The starting design was a nanobody (VHH) that sat against a patch of helix and loop on a glutathione S-transferase from Myxococcota, using its framework as well as its three CDR loops.

Target sequence: MSLVFYYAPMSTAVTVSWALEELGIPYEKVEIDLKARDQDKRGYRALNPNGKVPLLVHDGVPIFESAAIMMHLGETFGVERDLFPPPGLERAGAFKWLVWTNVSLGGAVARFLHNTSAQVPEERRSAKEGEVARADVETHLGILEAELADKRFLVGGTFSLADLHLASFVRFITIVGFATERWPNLHAWLERCTSRPAHTRSRAA

Starting nanobody: QVQLQESGGGLVQAGGSLRLSCAASGSLSDVNRAGWYRQAPGKQREFVAISKNGEINYAGSVKGRFTISRDNAKNTVYLQMNSLEPEDTAVYYCNVKFSDELYWGQGTQVTVSA

Here is the predicted structure of the unmutated complex.
Amino acid sequence: MSLVFYYAPMSTAVTVSWALEELGIPYEKVEIDLKARDQDKRGYRALNPNGKVPLLVHDGVPIFESAAIMMHLGETFGVERDLFPPPGLERAGAFKWLVWTNVSLGGAVARFLHNTSAQVPEERRSAKEGEVARADVETHLGILEAELADKRFLVGGTFSLADLHLASFVRFITIVGFATERWPNLHAWLERCTSRPAHTRSRAA
Amino acid sequence: QVQLQESGGGLVQAGGSLRLSCAASGSLSDVNRAGWYRQAPGKQREFVAISKNGEINYAGSVKGRFTISRDNAKNTVYLQMNSLEPEDTAVYYCNVKFSDELYWGQGTQVTVSA
């Protein structure tokens, strides 16, 4: 069995690092130098035509999109480790939050960053669209806050890869300007998730 | 530390029944998750039955034929396997989750002859 994980430092690929540490399975790590434009090279594009990280290659099969990687890792390795629900409605709940993280929350965050980041040329930014996107991000954080009012974790009563994926994303957006103290249930949940030893290990080295 | 020992495996004819036992070295009263898994030759280990917080899930291939249960007085988890088929041939493993740690047994062989 071969797992090869392609990543870059300071990218959303850290989510997959954390998942692999939680699972405790052997894997090989390959760093992609984004400044050298390694993601544009023909060899990499043959594995991930989007030219992005993360990418997981399992027994020669390339899997991209962090939510798809989490689904694959969860179904293949997570059930017996109590990190992913078995087939059924709790698994549907895990799929829901995995996709919601990338599409709904992630869409709002991407629009916010596109319109507020100094790395985007000023002529391609809109302050008005940035304000709308900020409100959209806050609306989505409010949805998560309400969901966590009577839960410690998103599905099944215990930590899973659905929590891992979303917590990694929420941690990122706190860094870019969304302090979580306004949402106390979300804040406590984020601390529960990120205090796990595997999270610490995934960020070391 | 919890130690687990499976027993009750063996050779059985198709259509027959077996009851697997998984004896724990400590109390099961605070165990919130117990499960049975199996690994056939050349295949990945797959879930068979999981009991978690009062909810029970079975793999589709065994639903209706297998039953997970436990007896806290005996500190034992059971798998009752009825209407066995040659495709059920595998090493069967139990696990329990106690204090956020998963503990595994060493496995017991089940062989179903045609």

Binding was never measured, and every structure and outcome here was a computational prediction. Numbering is sequential along each chain and follows no antibody scheme.

The binder's Arg33, Lys52 and Lys97 all formed salt bridges with target Asp82. Framework Arg45 paired with target Glu80, against which binder Tyr37 and Trp104 also rested. Binder Phe47, Ile50 and Asn57 gathered around target Pro86, while binder Leu102 lay against target Arg81. Each candidate was compared with its parent sequence, the best design up to that point.

## Candidate 1: Lys52Glu, Lys97Arg, Leu102Ala

Lys52 in CDR2 had bridged to target Asp82 and hydrogen-bonded to target Thr158 and the Gly156 backbone. In CDR3, Lys97 had shared that aspartate and Leu102 had touched target Arg81. The candidate scored far below the parent sequence, with no reliable placement on the target. A glutamate facing the aspartate probably turned attraction into repulsion, although the other changes may have contributed.

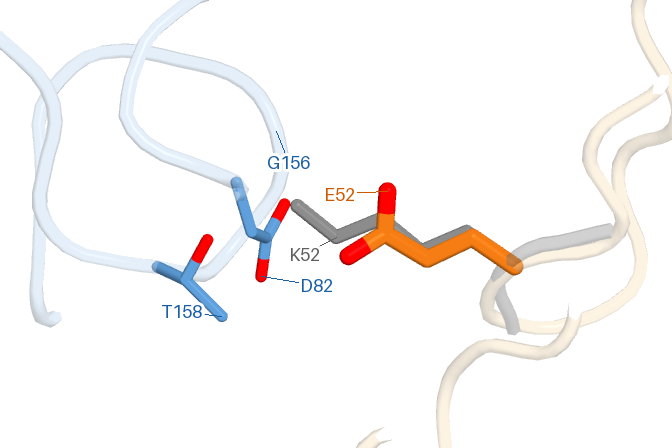
Lys52Glu is laid onto the parent's pose near target Asp82, Gly156 and Thr158, with the old side chain gray, the new one orange and target residues blue. Dashes in these pictures mark polar contacts in a single prediction; only those that persist from model to model count as bonds in the text.

## Candidate 2: Arg33Leu, Lys52Arg, Leu102Phe

Arg33 in CDR1 had hydrogen-bonded to the target's Val79 backbone and, like Lys52, paired with target Asp82. Leu102 had met target Arg81. Computed binding went down sharply, and the nanobody's position became uncertain. Leucine removed a charge, while the two bulkier replacements may have fitted poorly.

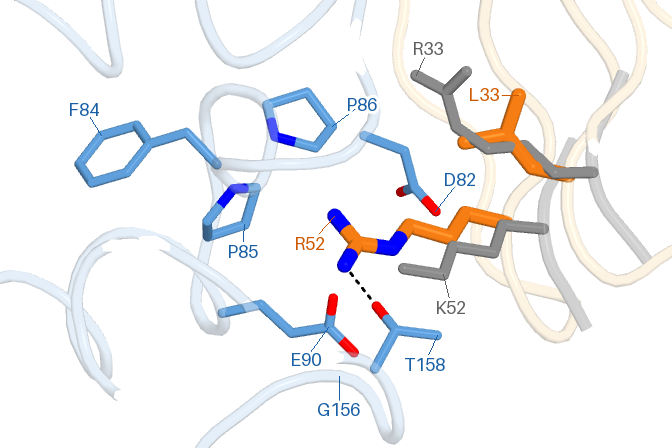
Lys52Arg and Arg33Leu appear with target residues including Asp82, Pro86 and Thr158.

## Candidate 3: Asn57Leu

Asn57 in CDR2 had rested on target Pro86. Its replacement came out behind in the prediction. Leucine kept the proline contact, but binder Glu55 now lay close to target Glu90. Repulsion between those carboxylates may have outweighed any benefit of a more hydrophobic side chain.

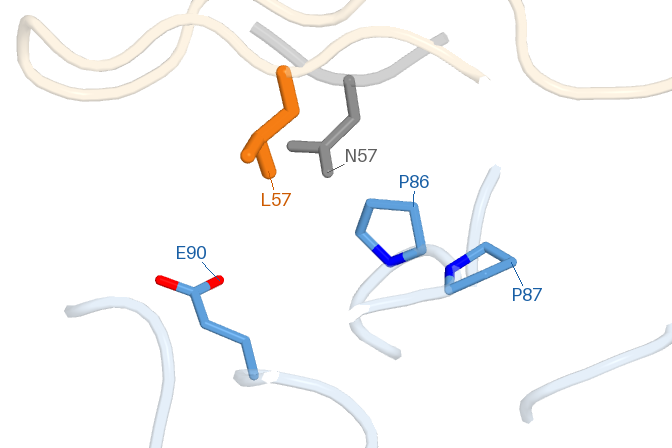
Asn57Leu is shown beside target Pro86, Pro87 and Glu90.

## Candidate 4: Arg33Tyr, Lys52Arg, Asn57Gly

Arg33 and Lys52 had both engaged target Asp82, and Asn57 had touched target Pro86. This combination was far inferior by the score and gave no dependable complex. Keeping a positive charge at binder position 52 did not suffice, perhaps because arginine's shape differs or because the other changes removed a salt bridge and some packing.

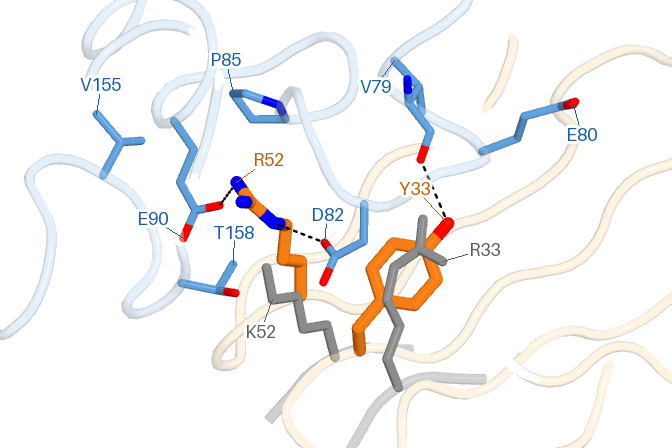
Lys52Arg and Arg33Tyr are drawn with target residues including Val79, Asp82 and Thr158.

## Candidate 5: Arg33Pro, Asn57Phe, Asp100Glu

Arg33 had held target Val79 and Asp82, Asn57 had met target Pro86, and Asp100 in CDR3 had no lasting partner. The set was computed to be favorable and became the parent sequence.

Pro33 lay against target Asp82 without arginine's polar bonds, Phe57 covered target Pro86, and Glu100 remained free. Binder Asn53 gained a hydrogen bond to the target's Gly156 backbone, although binder Glu55 again approached target Glu90. Aromatic rings pack well against proline, and a proline in CDR1 may have stiffened that loop, but neither change could be credited alone.

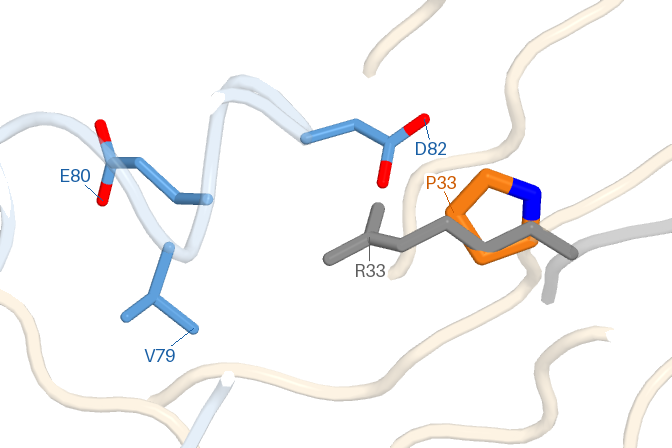
Arg33Pro is shown with target Val79, Glu80 and Asp82.

## Candidate 6: Ile50Val, Asn95Lys, Leu102Ala

In the new parent sequence, Ile50 touched target Pro86, Asn95 hydrogen-bonded to the target's Glu80 backbone, and Leu102 leaned on target Arg81. The candidate came out far behind in the prediction, with no trustworthy contacts to read. Trimming two hydrophobic side chains may have loosened the fit, and lysine was perhaps too long to reproduce asparagine's bond.

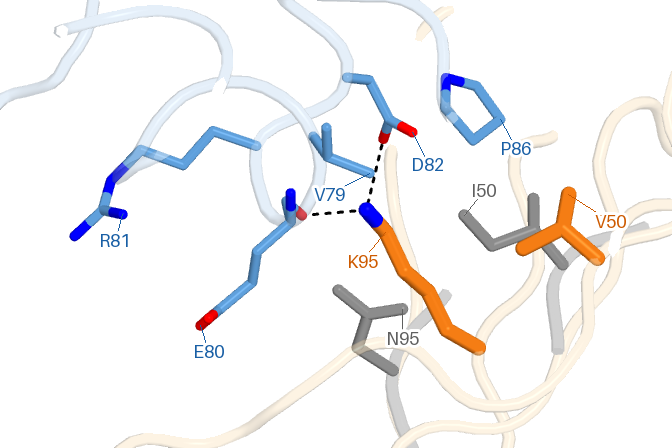
Asn95Lys and Ile50Val appear with target residues including Glu80 and Pro86.

## Candidate 7: Val31Ala, Glu55Lys, Ser99Asp

Glu55 in CDR2 had sat near the like charge of target Glu90, whereas Val31 in CDR1 and Ser99 in CDR3 had made no persistent contact. Computed binding went up, and all three changes were carried forward. Lys55 formed a salt bridge with target Glu90, while Ala31 and Asp99 stayed unengaged. Turning repulsion into attraction was the likeliest explanation, though that change was not tested alone.

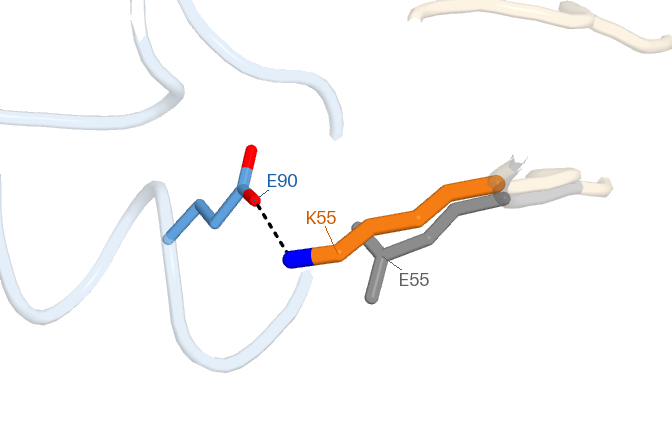
Glu55Lys is drawn beside target Glu90.

## Candidate 8: Asn32Asp, Pro33Gly, Lys52Tyr

Asn32 in CDR1 had no regular partner, Pro33 had touched target Asp82, and Lys52 had linked target Asp82 and Thr158. The candidate scored far below its parent and could not be placed with confidence. Tyrosine could not supply the salt bridge, and a more flexible, more acidic CDR1 may have compounded the loss.

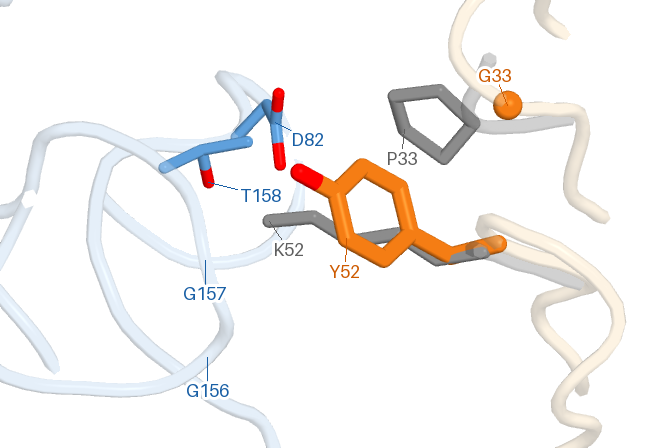
Lys52Tyr and Pro33Gly are overlaid on the parent's pose near target Asp82, Gly156, Gly157 and Thr158.

## Candidate 9: Pro33Asp, Ile50Leu, Phe57Leu

Pro33 had rested against target Asp82, while Ile50 and Phe57 had shared target Pro86. These changes were computed to be strongly unfavorable, leaving the binding arrangement unresolved. The new aspartate probably repelled the target's own, and the two leucines may have matched the proline ring less closely.

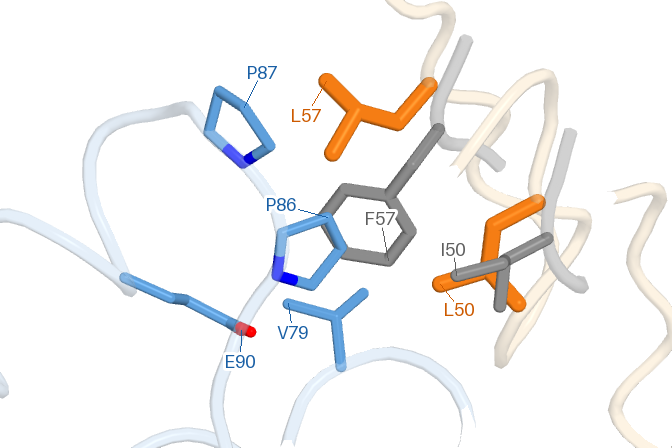
Phe57Leu and Ile50Leu are shown with target Val79, Pro86, Pro87 and Glu90.

## Candidate 10: Asn32Gly, Lys52Tyr, Asn53Ser

Lys52 had bonded to target Asp82 and Thr158, and Asn53 to the target's Gly156 backbone, while Asn32 had been unengaged. Computed binding fell steeply, and no convincing pose emerged. The tyrosine shared with candidate 8 cast suspicion on the loss of lysine, although it again came with other changes.

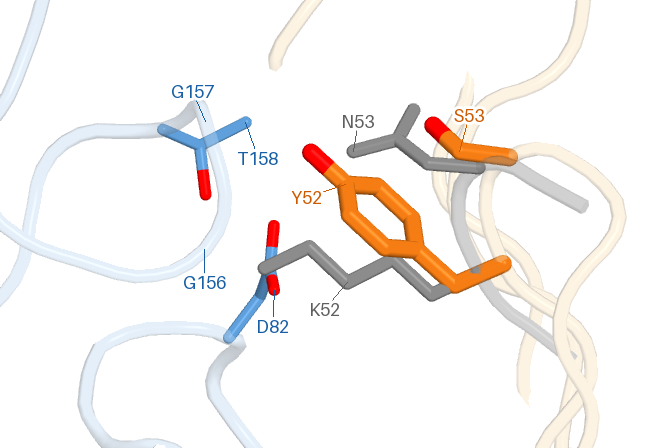
Lys52Tyr and Asn53Ser are laid onto the parent's pose beside target Asp82, Gly156, Gly157 and Thr158.

## Candidate 11: Pro33Ile, Asn53Val, Leu102Ser

The old residues had contacted the target's Asp82, Gly156 backbone and Arg81, respectively. By the score, the candidate was greatly inferior, and its placement was unclear. Both binder lysines facing the aspartate were retained, which suggested that charge pairing needed support from loop shape or the surrounding contacts.

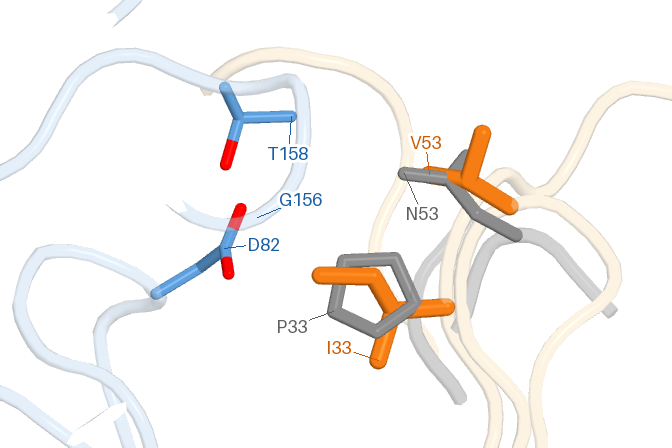
Asn53Val and Pro33Ile appear with target Asp82, Gly156 and Thr158.

## Candidate 12: Lys52His, Phe57Ile, Lys97Glu

Both lysines had paired with target Asp82, and Phe57 had covered target Pro86. The prediction put this candidate far behind, without a settled interface. A mostly neutral histidine and a negative glutamate probably left the aspartate facing repulsion where it had had two positive partners.

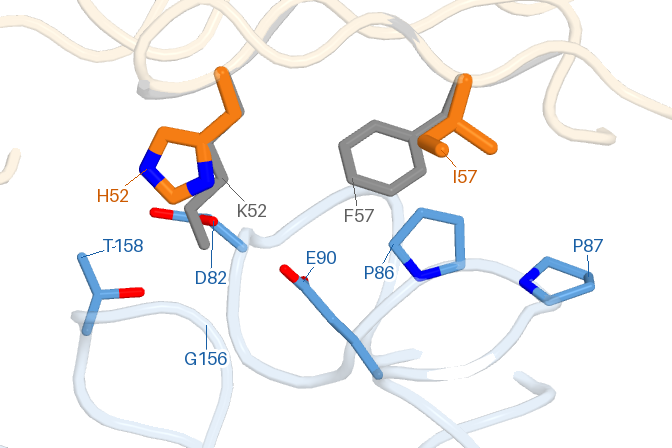
Lys52His and Phe57Ile are superimposed on the parent's pose with target residues including Asp82, Pro86 and Thr158.

## Candidate 13: Asn32Tyr, Phe57Lys, Leu102Val

Phe57 had lain on target Pro86 and Leu102 on target Arg81, while Asn32 had lacked a stable contact. The result scored far below the parent sequence and yielded no reliable geometry. Losing the aromatic ring and shortening the leucine may have weakened packing at two places, which extra positive charge apparently could not offset.

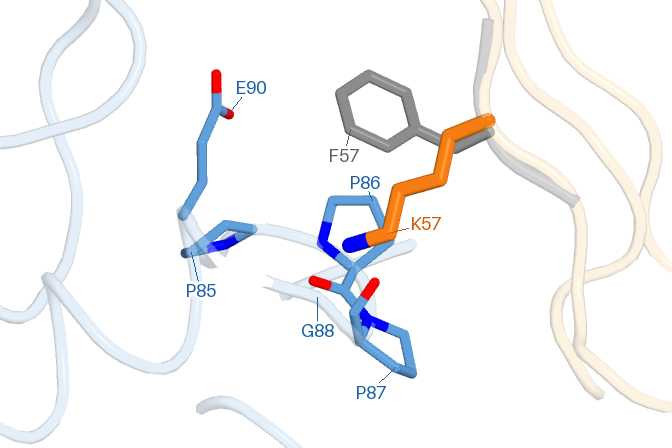
Phe57Lys is laid onto the parent's pose near target residues including Pro86, Pro87 and Glu90.

## Candidate 14: Lys52Phe

Lys52 had formed a salt bridge with target Asp82, and had both touched and hydrogen-bonded to target Thr158. This single change was computed to be highly unfavorable, and the nanobody lost its well-defined pose. Phenylalanine offered neither charge nor a hydrogen-bond donor. Since the arginine-containing candidates had also fared badly, the site seemed to prefer lysine's slender shape as well as its charge.

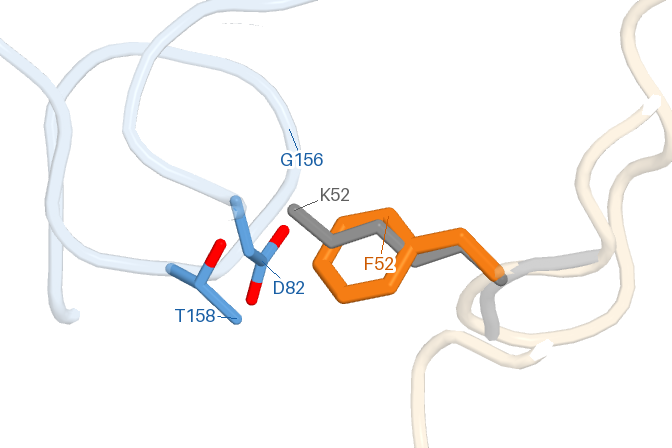
Lys52Phe is overlaid on the parent's pose with target Asp82, Gly156 and Thr158.

## Candidate 15: Pro33His, Ile50Gly, Asn53Glu

Pro33 had met target Asp82, Ile50 target Pro86, and Asn53 the target's Gly156 backbone. Computed binding went far down, with no credible complex to inspect. Glycine may have left a hollow beside the target proline, while glutamate brought negative charge toward an already acidic surface.

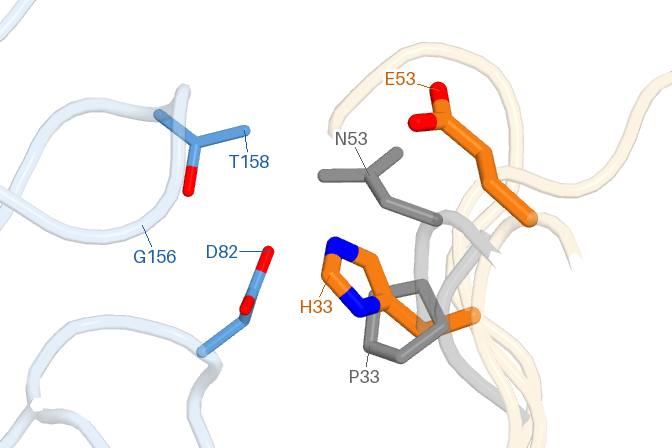
Pro33His and Asn53Glu are set on the parent's pose beside target Asp82, Gly156 and Thr158.

## Candidate 16: Phe57Asn, Lys97Arg, Leu102Ala

Phe57, here returned to the original asparagine, had touched target Pro86. Lys97 had paired with target Asp82, and Leu102 had flanked target Arg81. The candidate came out far behind in the prediction, its orientation uncertain. The same CDR3 changes had appeared in candidate 1, so they may have been costly even with Lys52 intact, although the lost ring confounded the comparison.

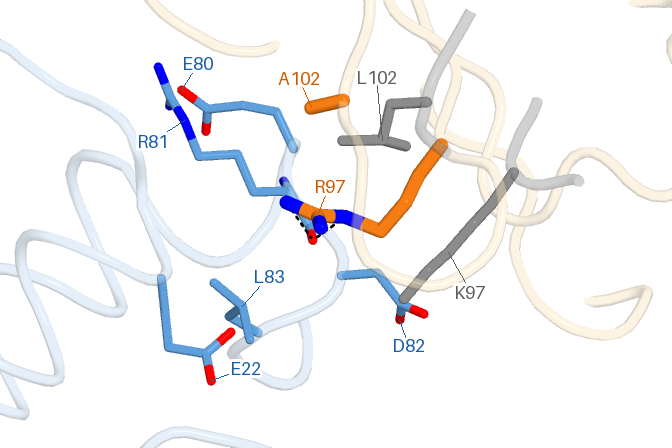
Lys97Arg and Leu102Ala are drawn with target residues including Glu80, Arg81 and Asp82.

## Candidate 17: Asn53Leu

Asn53 in CDR2 had hydrogen-bonded to the target's Gly156 backbone. The leucine variant scored above the parent sequence and replaced it. Leu53 gave up that bond and settled against target Gly157. Glycines leave the backbone accessible, and covering it may have been worth more than a hydrogen bond that water could also supply. Serine, valine and glutamate would have offered less hydrophobic reach, though each had been tried only in combination.

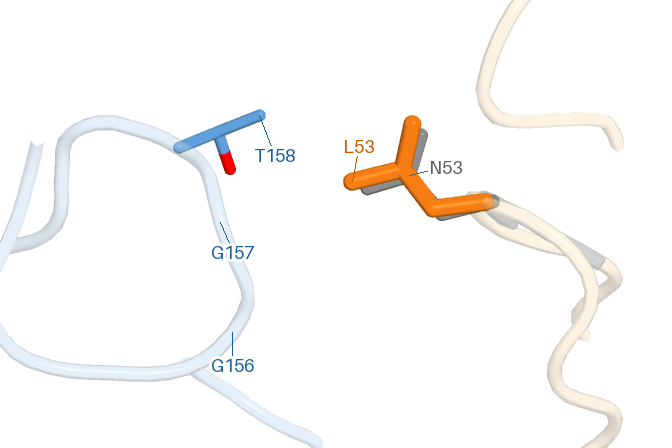
Asn53Leu is shown with target Gly156, Gly157 and Thr158.

## Candidate 18: Pro33Lys

Pro33 had simply rested against target Asp82. Lysine was inferior by the score, so proline stayed. Lys33 kept that contact and added hydrogen bonds to the target's Val79 and Glu80 backbone, while binder Glu100 gained a salt bridge with target Arg196. These extra contacts did not explain the decline. Proline's restraint on the loop may have mattered more.

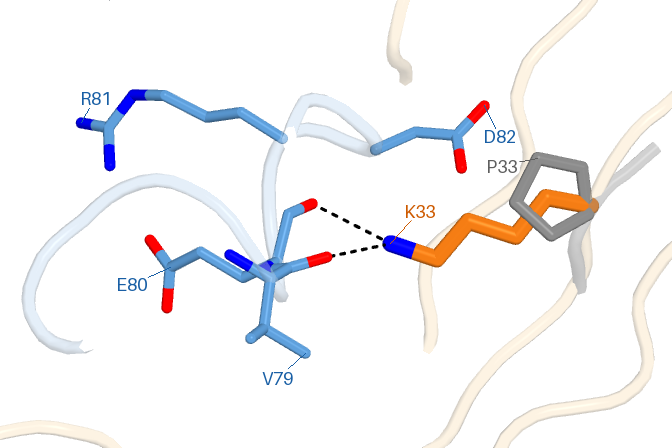
Pro33Lys appears with target Val79, Glu80, Arg81 and Asp82.

## The resulting design

Candidate 17 was the best overall and scored far above the starting design, with a confidently predicted interface. It carried Val31Ala, Arg33Pro, Asn53Leu, Glu55Lys, Asn57Phe, Ser99Asp and Asp100Glu.

Final nanobody: QVQLQESGGGLVQAGGSLRLSCAASGSLSDANPAGWYRQAPGKQREFVAISKLGKIFYAGSVKGRFTISRDNAKNTVYLQMNSLEPEDTAVYYCNVKFDEELYWGQGTQVTVSA

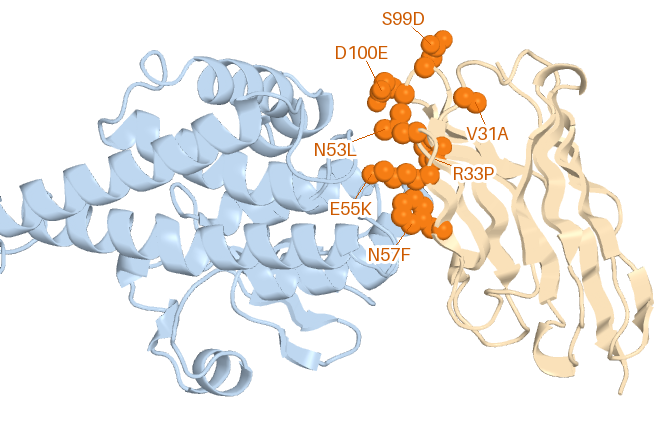
The whole final complex is shown with the target pale blue, the binder pale orange and the side chains that differ from the start as orange spheres.

The predictions favored well-placed positive charges against this acidic patch: binder Lys52 and Lys97 at target Asp82, and binder Lys55 at target Glu90. The evidence was most direct for Lys52, which also reached target Thr158. Framework Tyr37, Arg45 and Trp104 surrounded target Glu80 but were never varied, and binder Asn95 bonded to its backbone.

Around those charges, the predictions favored close hydrophobic packing. Binder Phe47, Ile50 and Phe57 enclosed target Pro86, with Phe57 also touching target Glu90. Leucines at binder positions 53 and 102 covered target Gly157 and Arg81, and proline was preferred to lysine at binder position 33.

The predictions argued against replacing Lys52 and, less directly because the changes came in groups, against placing acids opposite the target's carboxylates or shrinking binder Ile50, Phe57 or Leu102. They favored lysines facing the acids, with substantial nonpolar side chains over the target's proline and glycine loops.